# Fitting a minibinder to a lysine-rich edge of a DUF493 protein

How can one small protein complement both oil and charge? This site on a DUF493 domain-containing protein from Campylobacterales mixes hydrophobic side chains and exposed strand backbone with flexible, positively charged lysines. A binder must cover some of these groups without stripping others of water and leaving them unpaired.

Target sequence: MVDLNKEKLKLDYPCSWVYKIVILQDDNAKKIVKDVLGGRTHTLKASKTSKKGKFASFNIDLIVHNDEDRTYLYEILGKHSQIKMVL

Starting binder, 73 residues: SDDDFEELLFLIVEVFAEFSKAAGESSSDTYRKIIEDRKQNAKRAFRKFLKQSGGGSSAEAFAKFQRFLERFD

Predicted starting complex, target first:
Amino acid sequence: MVDLNKEKLKLDYPCSWVYKIVILQDDNAKKIVKDVLGGRTHTLKASKTSKKGKFASFNIDLIVHNDEDRTYLYEILGKHSQIKMVL
Amino acid sequence: SDDDFEELLFLIVEVFAEFSKAAGESSSDTYRKIIEDRKQNAKRAFRKFLKQSGGGSSAEAFAKFQRFLERFD
Repeated sequence: MVDLNKEKLKLDYPCSWVYKIVILQDDNAKKIVKDVLGGRTHTLKASKTSKKGKFASFNIDLIVHNDEDRTYLYEILGKHSQIKMVL
Repeated sequence: SDDDFEELLFLIVEVFAEFSKAAGESSSDTYRKIIEDRKQNAKRAFRKFLKQSGGGSSAEAFAKFQRFLERFD
């Protein structure tokens, strides 16, 4: 018996996906996300701030079409110099 | 710096509390796999952050972060 259930994450595409990004509180999340995503349809919502307020997290909700699309978006978000983390 | 680490750790804890609540409500096997994928992403991001920050107290900071993630089942 081949155990395929131990494999990597598999999603039923197209589907909603949320990227959480962390930036400095004083930076402009809308501009940063527009720089990365351009005209790609999404919603952007503020989420949490760090205890002393230096960092803030934002949720980016959009439709992803396949594993390559989801992975690519993760990579380009992670490469932006003002995005400290992508979760 | 250690202050930046504590600030980021605070945010990551809050973010994963949200993920854990959603996973418990869903009970979906797919949702558990999504949470594990996000844990791996967080580890990579945090390790990269610590490396860029010069790394002096990094081992303790990373260990604290890993212990936090292990509490998510």

Structures and outcomes here are all computed, not measured, with each effect judged by comparing the scores of predicted interfaces. Each variant is built on the working design, the best so far, and compared with it. Residues belong to the binder unless marked as the target's.

## 1. What do p.Leu11Tyr and p.Glu18Gln do together?

Result: The variant is far inferior by the score and is dropped. In helix 1, Leu11 nestles among target residues including Val22, Ser50 and Phe55, while Glu18 forms a salt bridge with target Lys20. With the swaps, no reliable placement emerges. Tyrosine may be too bulky, and glutamine lacks the charge, but the two effects cannot be separated.

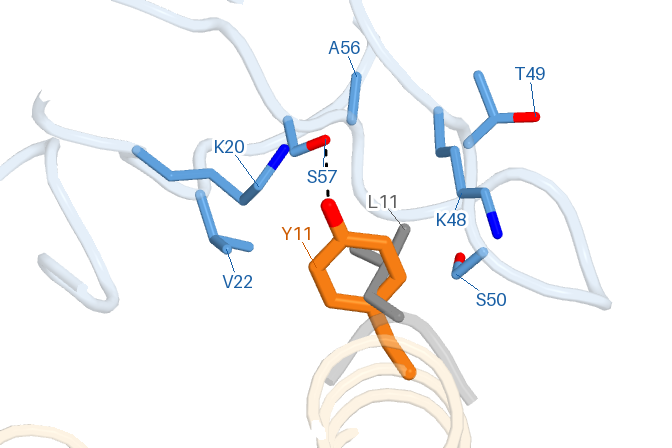
Close-up of p.Leu11Tyr, old side chain gray and new orange, with target residues including Lys20, Val22 and Ser50 in blue. Here and below, any dashes link polar atoms that lie close in one sampled model; some don't hold up in repeat predictions, and the text doesn't count them.

## 2. How does p.Asp37Asn fare?

Result: Computed binding holds level, so Asp37 stays. This helix 2 position keeps touching target Leu9 but loses its salt bridge to target Arg70. The charge pair seems dispensable, or is offset by new contacts such as Asn41 against target Leu87.

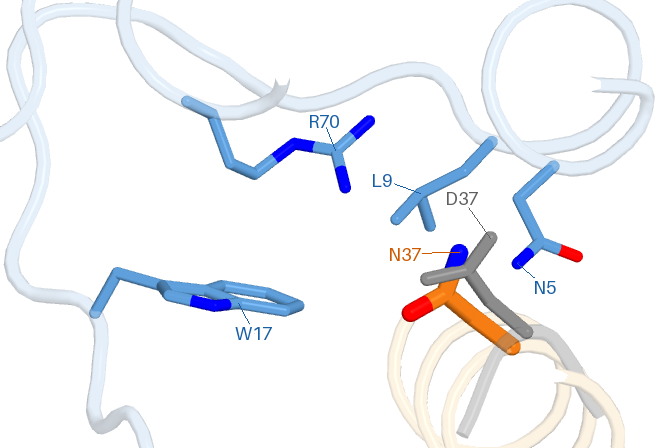
The p.Asp37Asn swap with target Leu9, Trp17 and Arg70.

## 3. What follows from p.Leu11Glu with p.Thr30Ala?

Result: The pair comes out far behind in the prediction, without a trustworthy pose, and is discarded. Thr30 in helix 2 only grazes target residues 9 to 11. A carboxylate in Leu11's hydrophobic seat is the likelier culprit, though it is not tested alone.

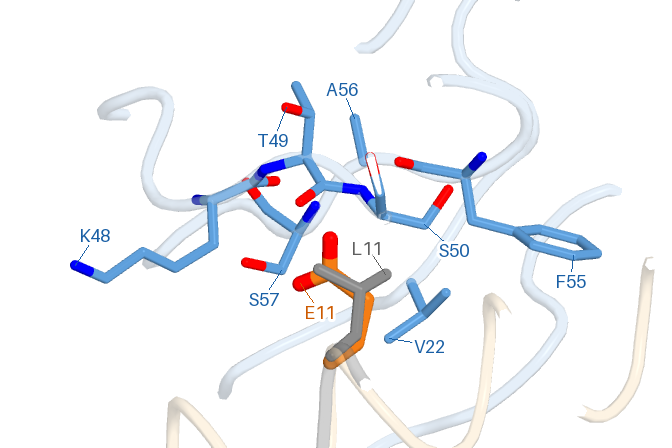
The p.Leu11Glu swap, laid onto the earlier design's pose, with target Val22, Lys48 and Phe55.

## 4. What about p.Leu11Lys alone?

Result: Computed binding goes down sharply, and Leu11 stays. Its packing against target Val22 and Phe55 gives way to an uncertain pose. Lysine probably pays for bringing a charge into a greasy spot already bordered by target lysines.

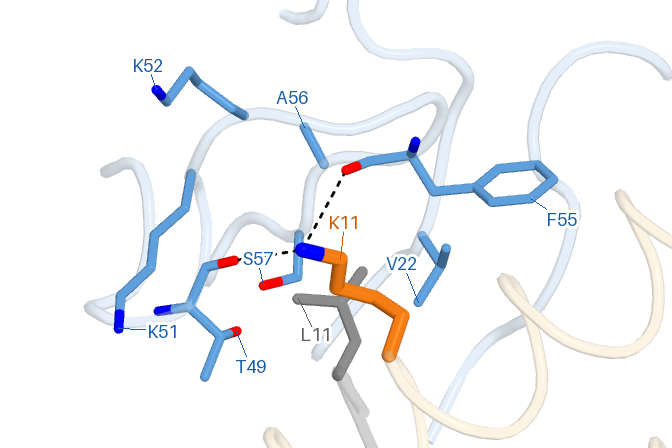
The p.Leu11Lys swap with target Val22, Lys51, Lys52 and Phe55.

## 5. Does p.Glu14Ser make a difference?

Result: The score barely moves, and the working design stands. Glu14 in helix 1 rests against target Lys48 without a salt bridge, and serine keeps that contact. Neither length nor charge appears essential here.

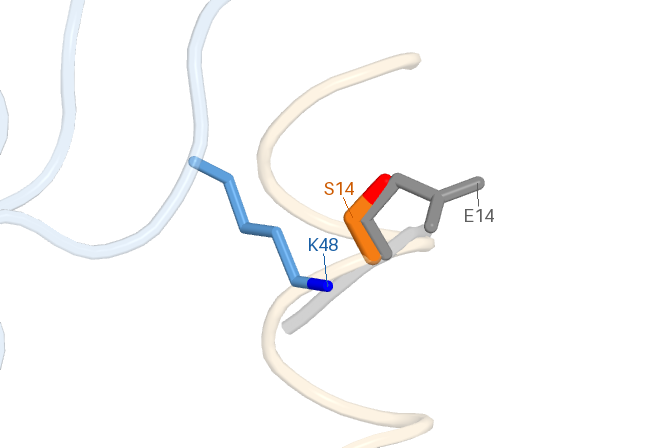
The p.Glu14Ser swap beside target Lys48.

## 6. What happens with p.Leu11Thr?

Result: This variant is inferior by the score and is set aside. Of leucine's partners on the target, threonine retains only Val22, and neighbouring Phe10 loses target Ser50 and Lys51. A short, partly polar side chain seems to leave the space underfilled.

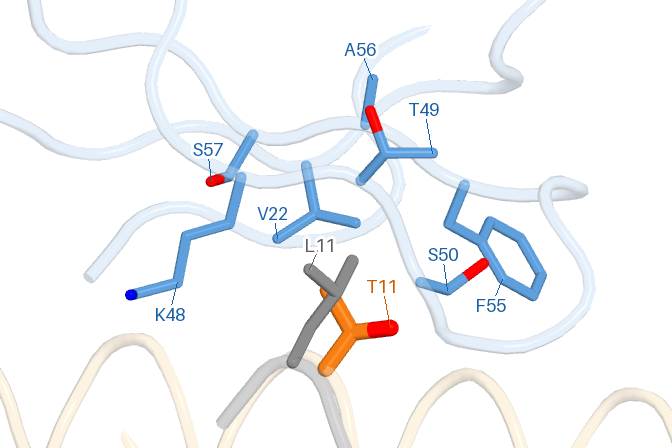
The p.Leu11Thr swap with target Val22, Ser50 and Phe55.

## 7. How do p.Lys33Gln and p.Ala45Ser fare together?

Result: They come out ahead in the prediction, and both enter the working design. In helix 2, Lys33 only brushes target Leu9, whereas Gln33 lies against target Glu7. Ser45 preserves alanine's contact with target Met85 and adds a hydrogen bond to the backbone of target Val86. Pairing that backbone could help, as could shedding positive charge near so many lysines, but neither swap is isolated.

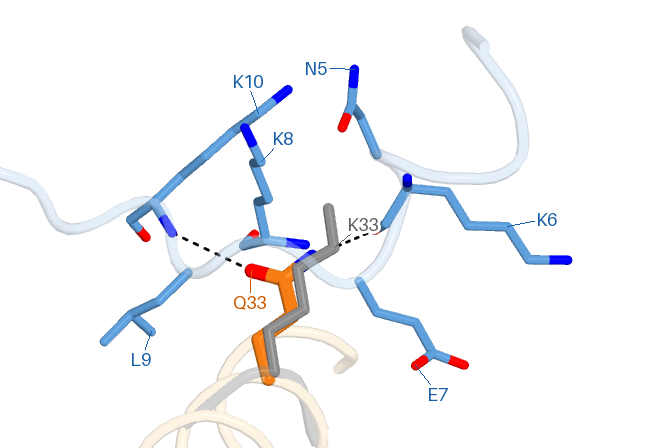
The p.Lys33Gln swap with target Glu7, Lys8 and Leu9.

## 8. What is the effect of p.Phe10Tyr with p.Leu11Ile?

Result: Computed binding is essentially unchanged, and neither is adopted. Tyr10 covers target Ser50 and Lys51 as phenylalanine does. Ile11 loses target Lys48 and Ser57 but still meets target Val22 and Phe55. Isoleucine branches like threonine, which suggests that size and hydrophobicity matter more here than exact shape.

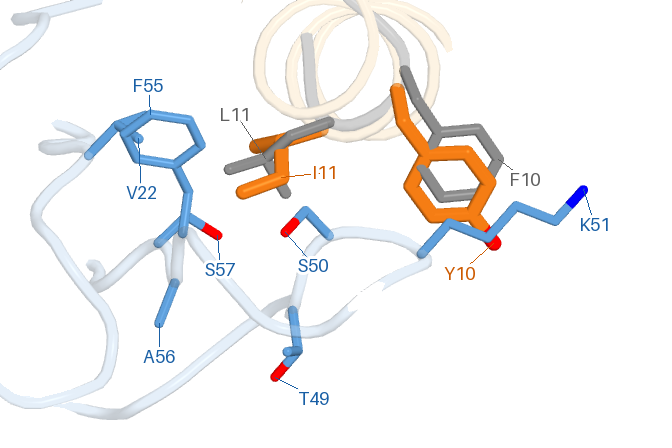
The p.Leu11Ile and p.Phe10Tyr swaps with target Val22, Ser50, Lys51 and Phe55.

## 9. Where does p.Leu11Lys with p.Phe19Gly lead?

Result: The variant falls far behind in the prediction and is dropped. Lys11 touches target Val22 and Phe55 and hydrogen-bonds to the latter's backbone, but loses leucine's other contacts. Gly19 in helix 1 scarcely reaches target Lys20, which phenylalanine covers. Glu7 also loses its hydrogen bond to target Ser50, and Arg38 sits near the like charge of target Lys20. Lysine's earlier showing suggests it could suffice for the decline, leaving glycine's share unknown.

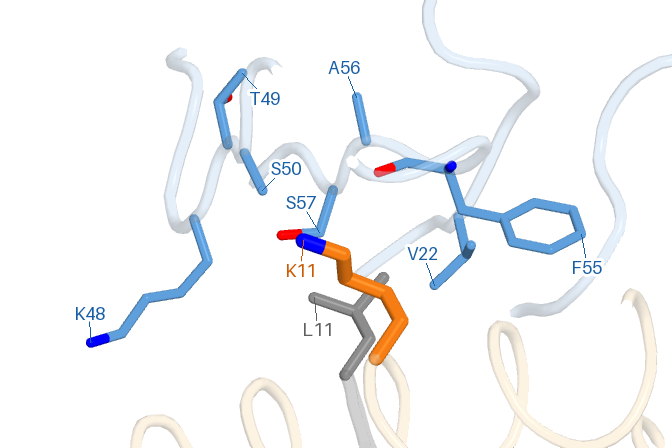
The p.Leu11Lys swap with target Val22, Ser50 and Phe55.

## 10. What does p.Val15Ile do?

Result: Computed binding goes up, and Ile15 is carried forward. Like valine, it packs from helix 1 against target Lys20 and Leu87, and Phe16 now reaches that leucine too. The extra carbon plausibly fills the space better, although Phe10 and Leu11 give up some contacts.

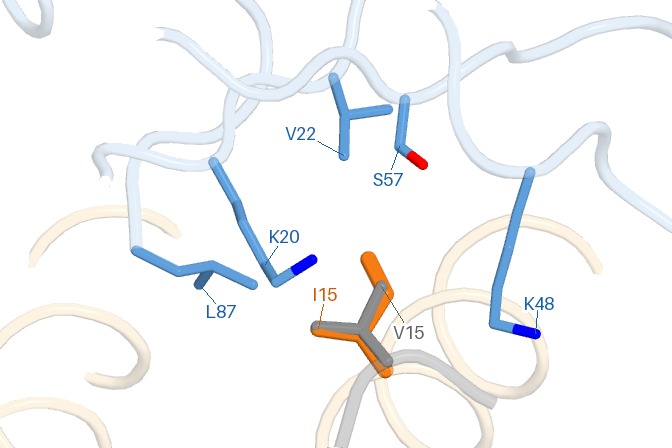
The p.Val15Ile swap with target Lys20, Val22 and Leu87.

## 11. What comes of p.Leu8Met with p.Arg38Tyr?

Result: The two designs score about evenly, so neither swap is kept. Met8 in helix 1 inherits leucine's contacts with target Val22, Phe55 and Met85. In helix 2, Arg38 hydrogen-bonds to the backbone of target Val18 and Leu87. Tyrosine keeps the Val18 bond and packs against target Lys20 and Leu87 instead, perhaps an even trade.

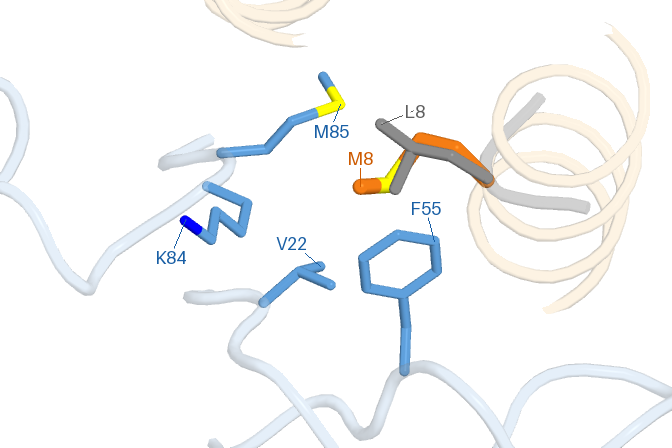
The p.Leu8Met swap with target Val22, Phe55 and Met85.

## 12. How does p.Arg38Tyr fare with p.Gln40Arg?

Result: By the score the pair is inferior, and it is set aside. Tyr38 makes the same trade as before. Gln40 in helix 2 has no lasting target contact, and arginine merely skims target Lys6. Repulsion between those positive charges is possible, but a cost from tyrosine cannot be excluded.

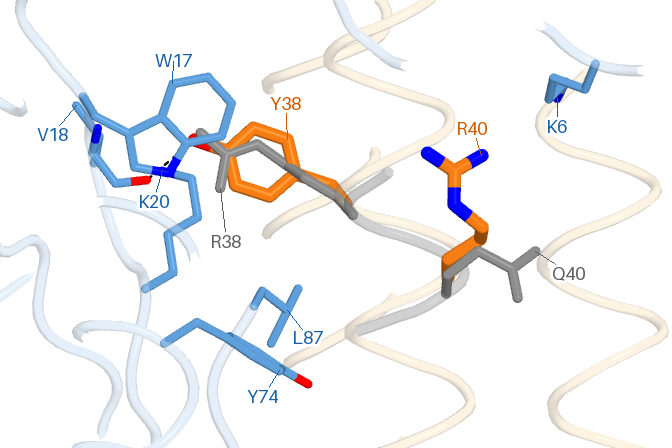
The p.Arg38Tyr and p.Gln40Arg swaps with target Lys6, Val18, Lys20 and Leu87.

## 13. Does p.Ile12Leu matter?

Result: Computed binding goes down, so Ile12 remains. Leucine at this helix 1 position keeps target Met85 and adds target Leu87, while Phe16 loses its touch on Leu87. The altered branching may disturb the local fit, but the contacts offer no clear explanation.

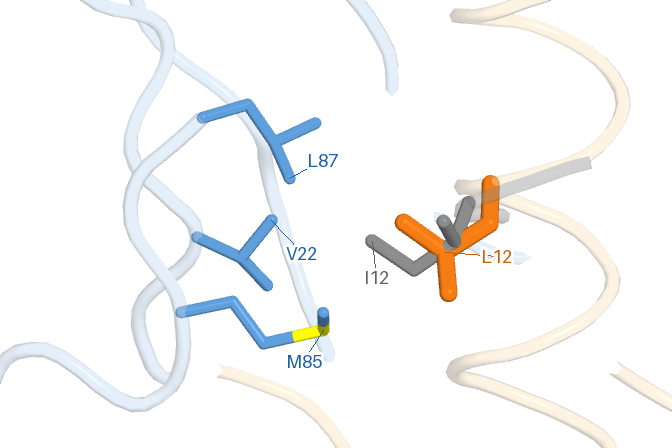
The p.Ile12Leu swap with target Val22, Met85 and Leu87.

## 14. What about p.Phe19Ile with p.Arg38Tyr?

Result: The prediction shows a near tie, and the working design stands. Ile19 takes over phenylalanine's contact with target Lys20, suggesting that a ring is optional there. Tyr38 again bonds to the backbone of target Val18 and exchanges the hydrogen bond to target Leu87 for packing.

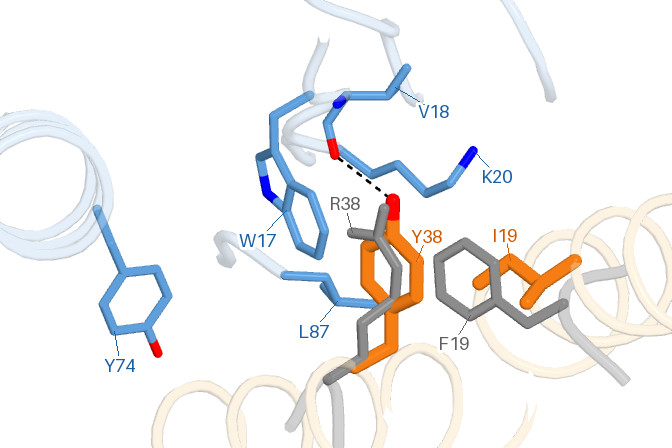
The p.Arg38Tyr and p.Phe19Ile swaps with target Val18, Lys20 and Leu87.

## 15. What do p.Leu8Met and p.Glu18Asp do together?

Result: The variant is superior by the score, and both swaps join the working design. Met8 again matches leucine on target Val22, Phe55 and Met85. Glu18 by now pairs with target Lys48, and the shorter aspartate keeps this salt bridge while losing the accompanying packing. Elsewhere, Arg38 gains target Trp17 and Phe49 gains target Lys84. A subtle reseating of the helices may be responsible, but neither swap can claim the gain alone.

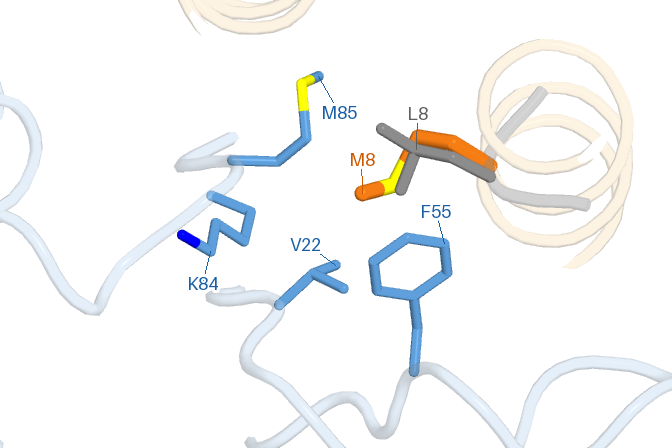
The p.Leu8Met swap with target Val22, Phe55, Lys84 and Met85.

## 16. What is the effect of p.Glu36Gly?

Result: It comes out behind in the prediction, and Glu36 stays. Neither residue at this helix 2 position steadily touches the target, so contacts do not account for the loss. Glycine may loosen the helix, or the lost negative charge may weaken attraction to the target's lysines.

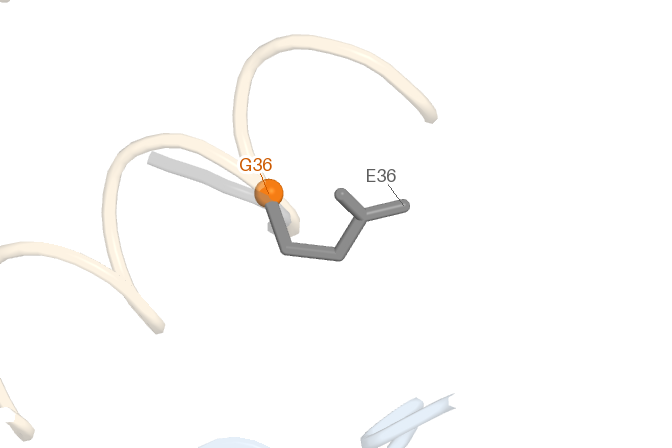
The p.Glu36Gly swap, with no target residue close enough to be drawn.

## 17. How does p.Ile34Val fare?

Result: Computed binding stays about the same, and Ile34 is retained. From helix 2, either side chain packs against target Leu9 and Trp17, so the smaller hydrophobic group appears sufficient.

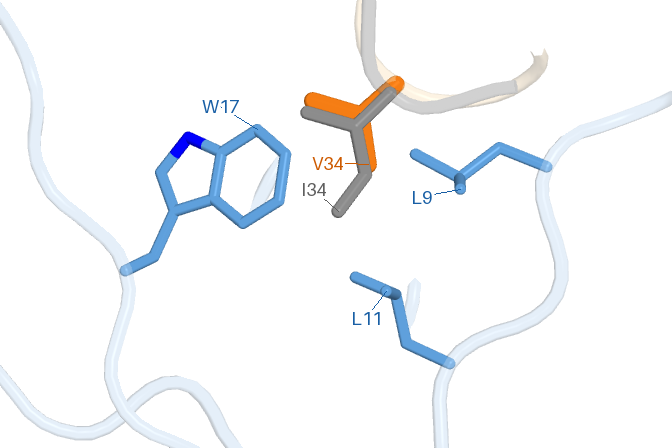
The p.Ile34Val swap with target Leu9, Leu11 and Trp17.

## What does this target want from a binder?

The best design overall is variant 15, carrying p.Leu8Met, p.Val15Ile, p.Glu18Asp, p.Lys33Gln and p.Ala45Ser. It is far superior to the start by the score, and its interface is predicted with confidence.

Final sequence: SDDDFEEMLFLIVEIFADFSKAAGESSSDTYRQIIEDRKQNAKRSFRKFLKQSGGGSSAEAFAKFQRFLERFD

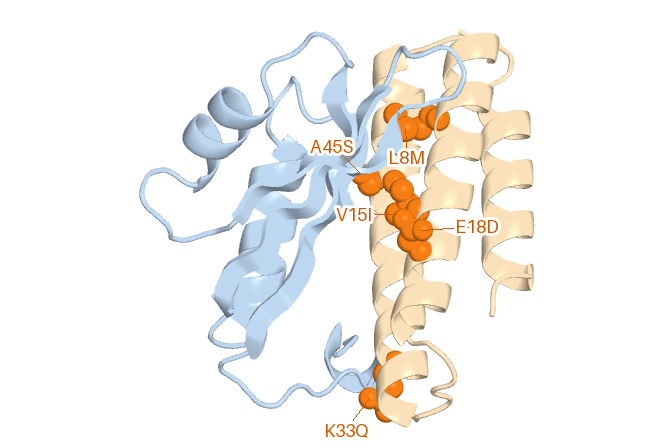
The whole final complex, target pale blue and binder pale orange, with side chains that differ from the start as orange spheres.

The predictions favor a hydrophobic stripe on helix 1. It needs leucine, or perhaps isoleucine, at position 11 against target Val22 and Phe55, with methionine or leucine at 8. Isoleucine is preferred to leucine at 12, on target Met85, and to valine at 15, by target Lys20 and Leu87.

Polar groups frame this stripe in the favored model. Asp4 and Asp18 pair with target Lys54 and Lys48, and Glu7, never swapped, hydrogen-bonds to the target loop from Ser50 to Lys54. Helix 2 sets isoleucine or valine at 34 against target Leu9 and Trp17, and offers hydrogen bonds to the target's backbone from Arg38 and Ser45. The charges at 14 and 37 each appear optional.

Above all, the predictions argue against a charged or small polar residue at 11. They also discourage glycine at 36 and, less certainly because these come only in paired swaps, tyrosine at 11 and arginine at 40.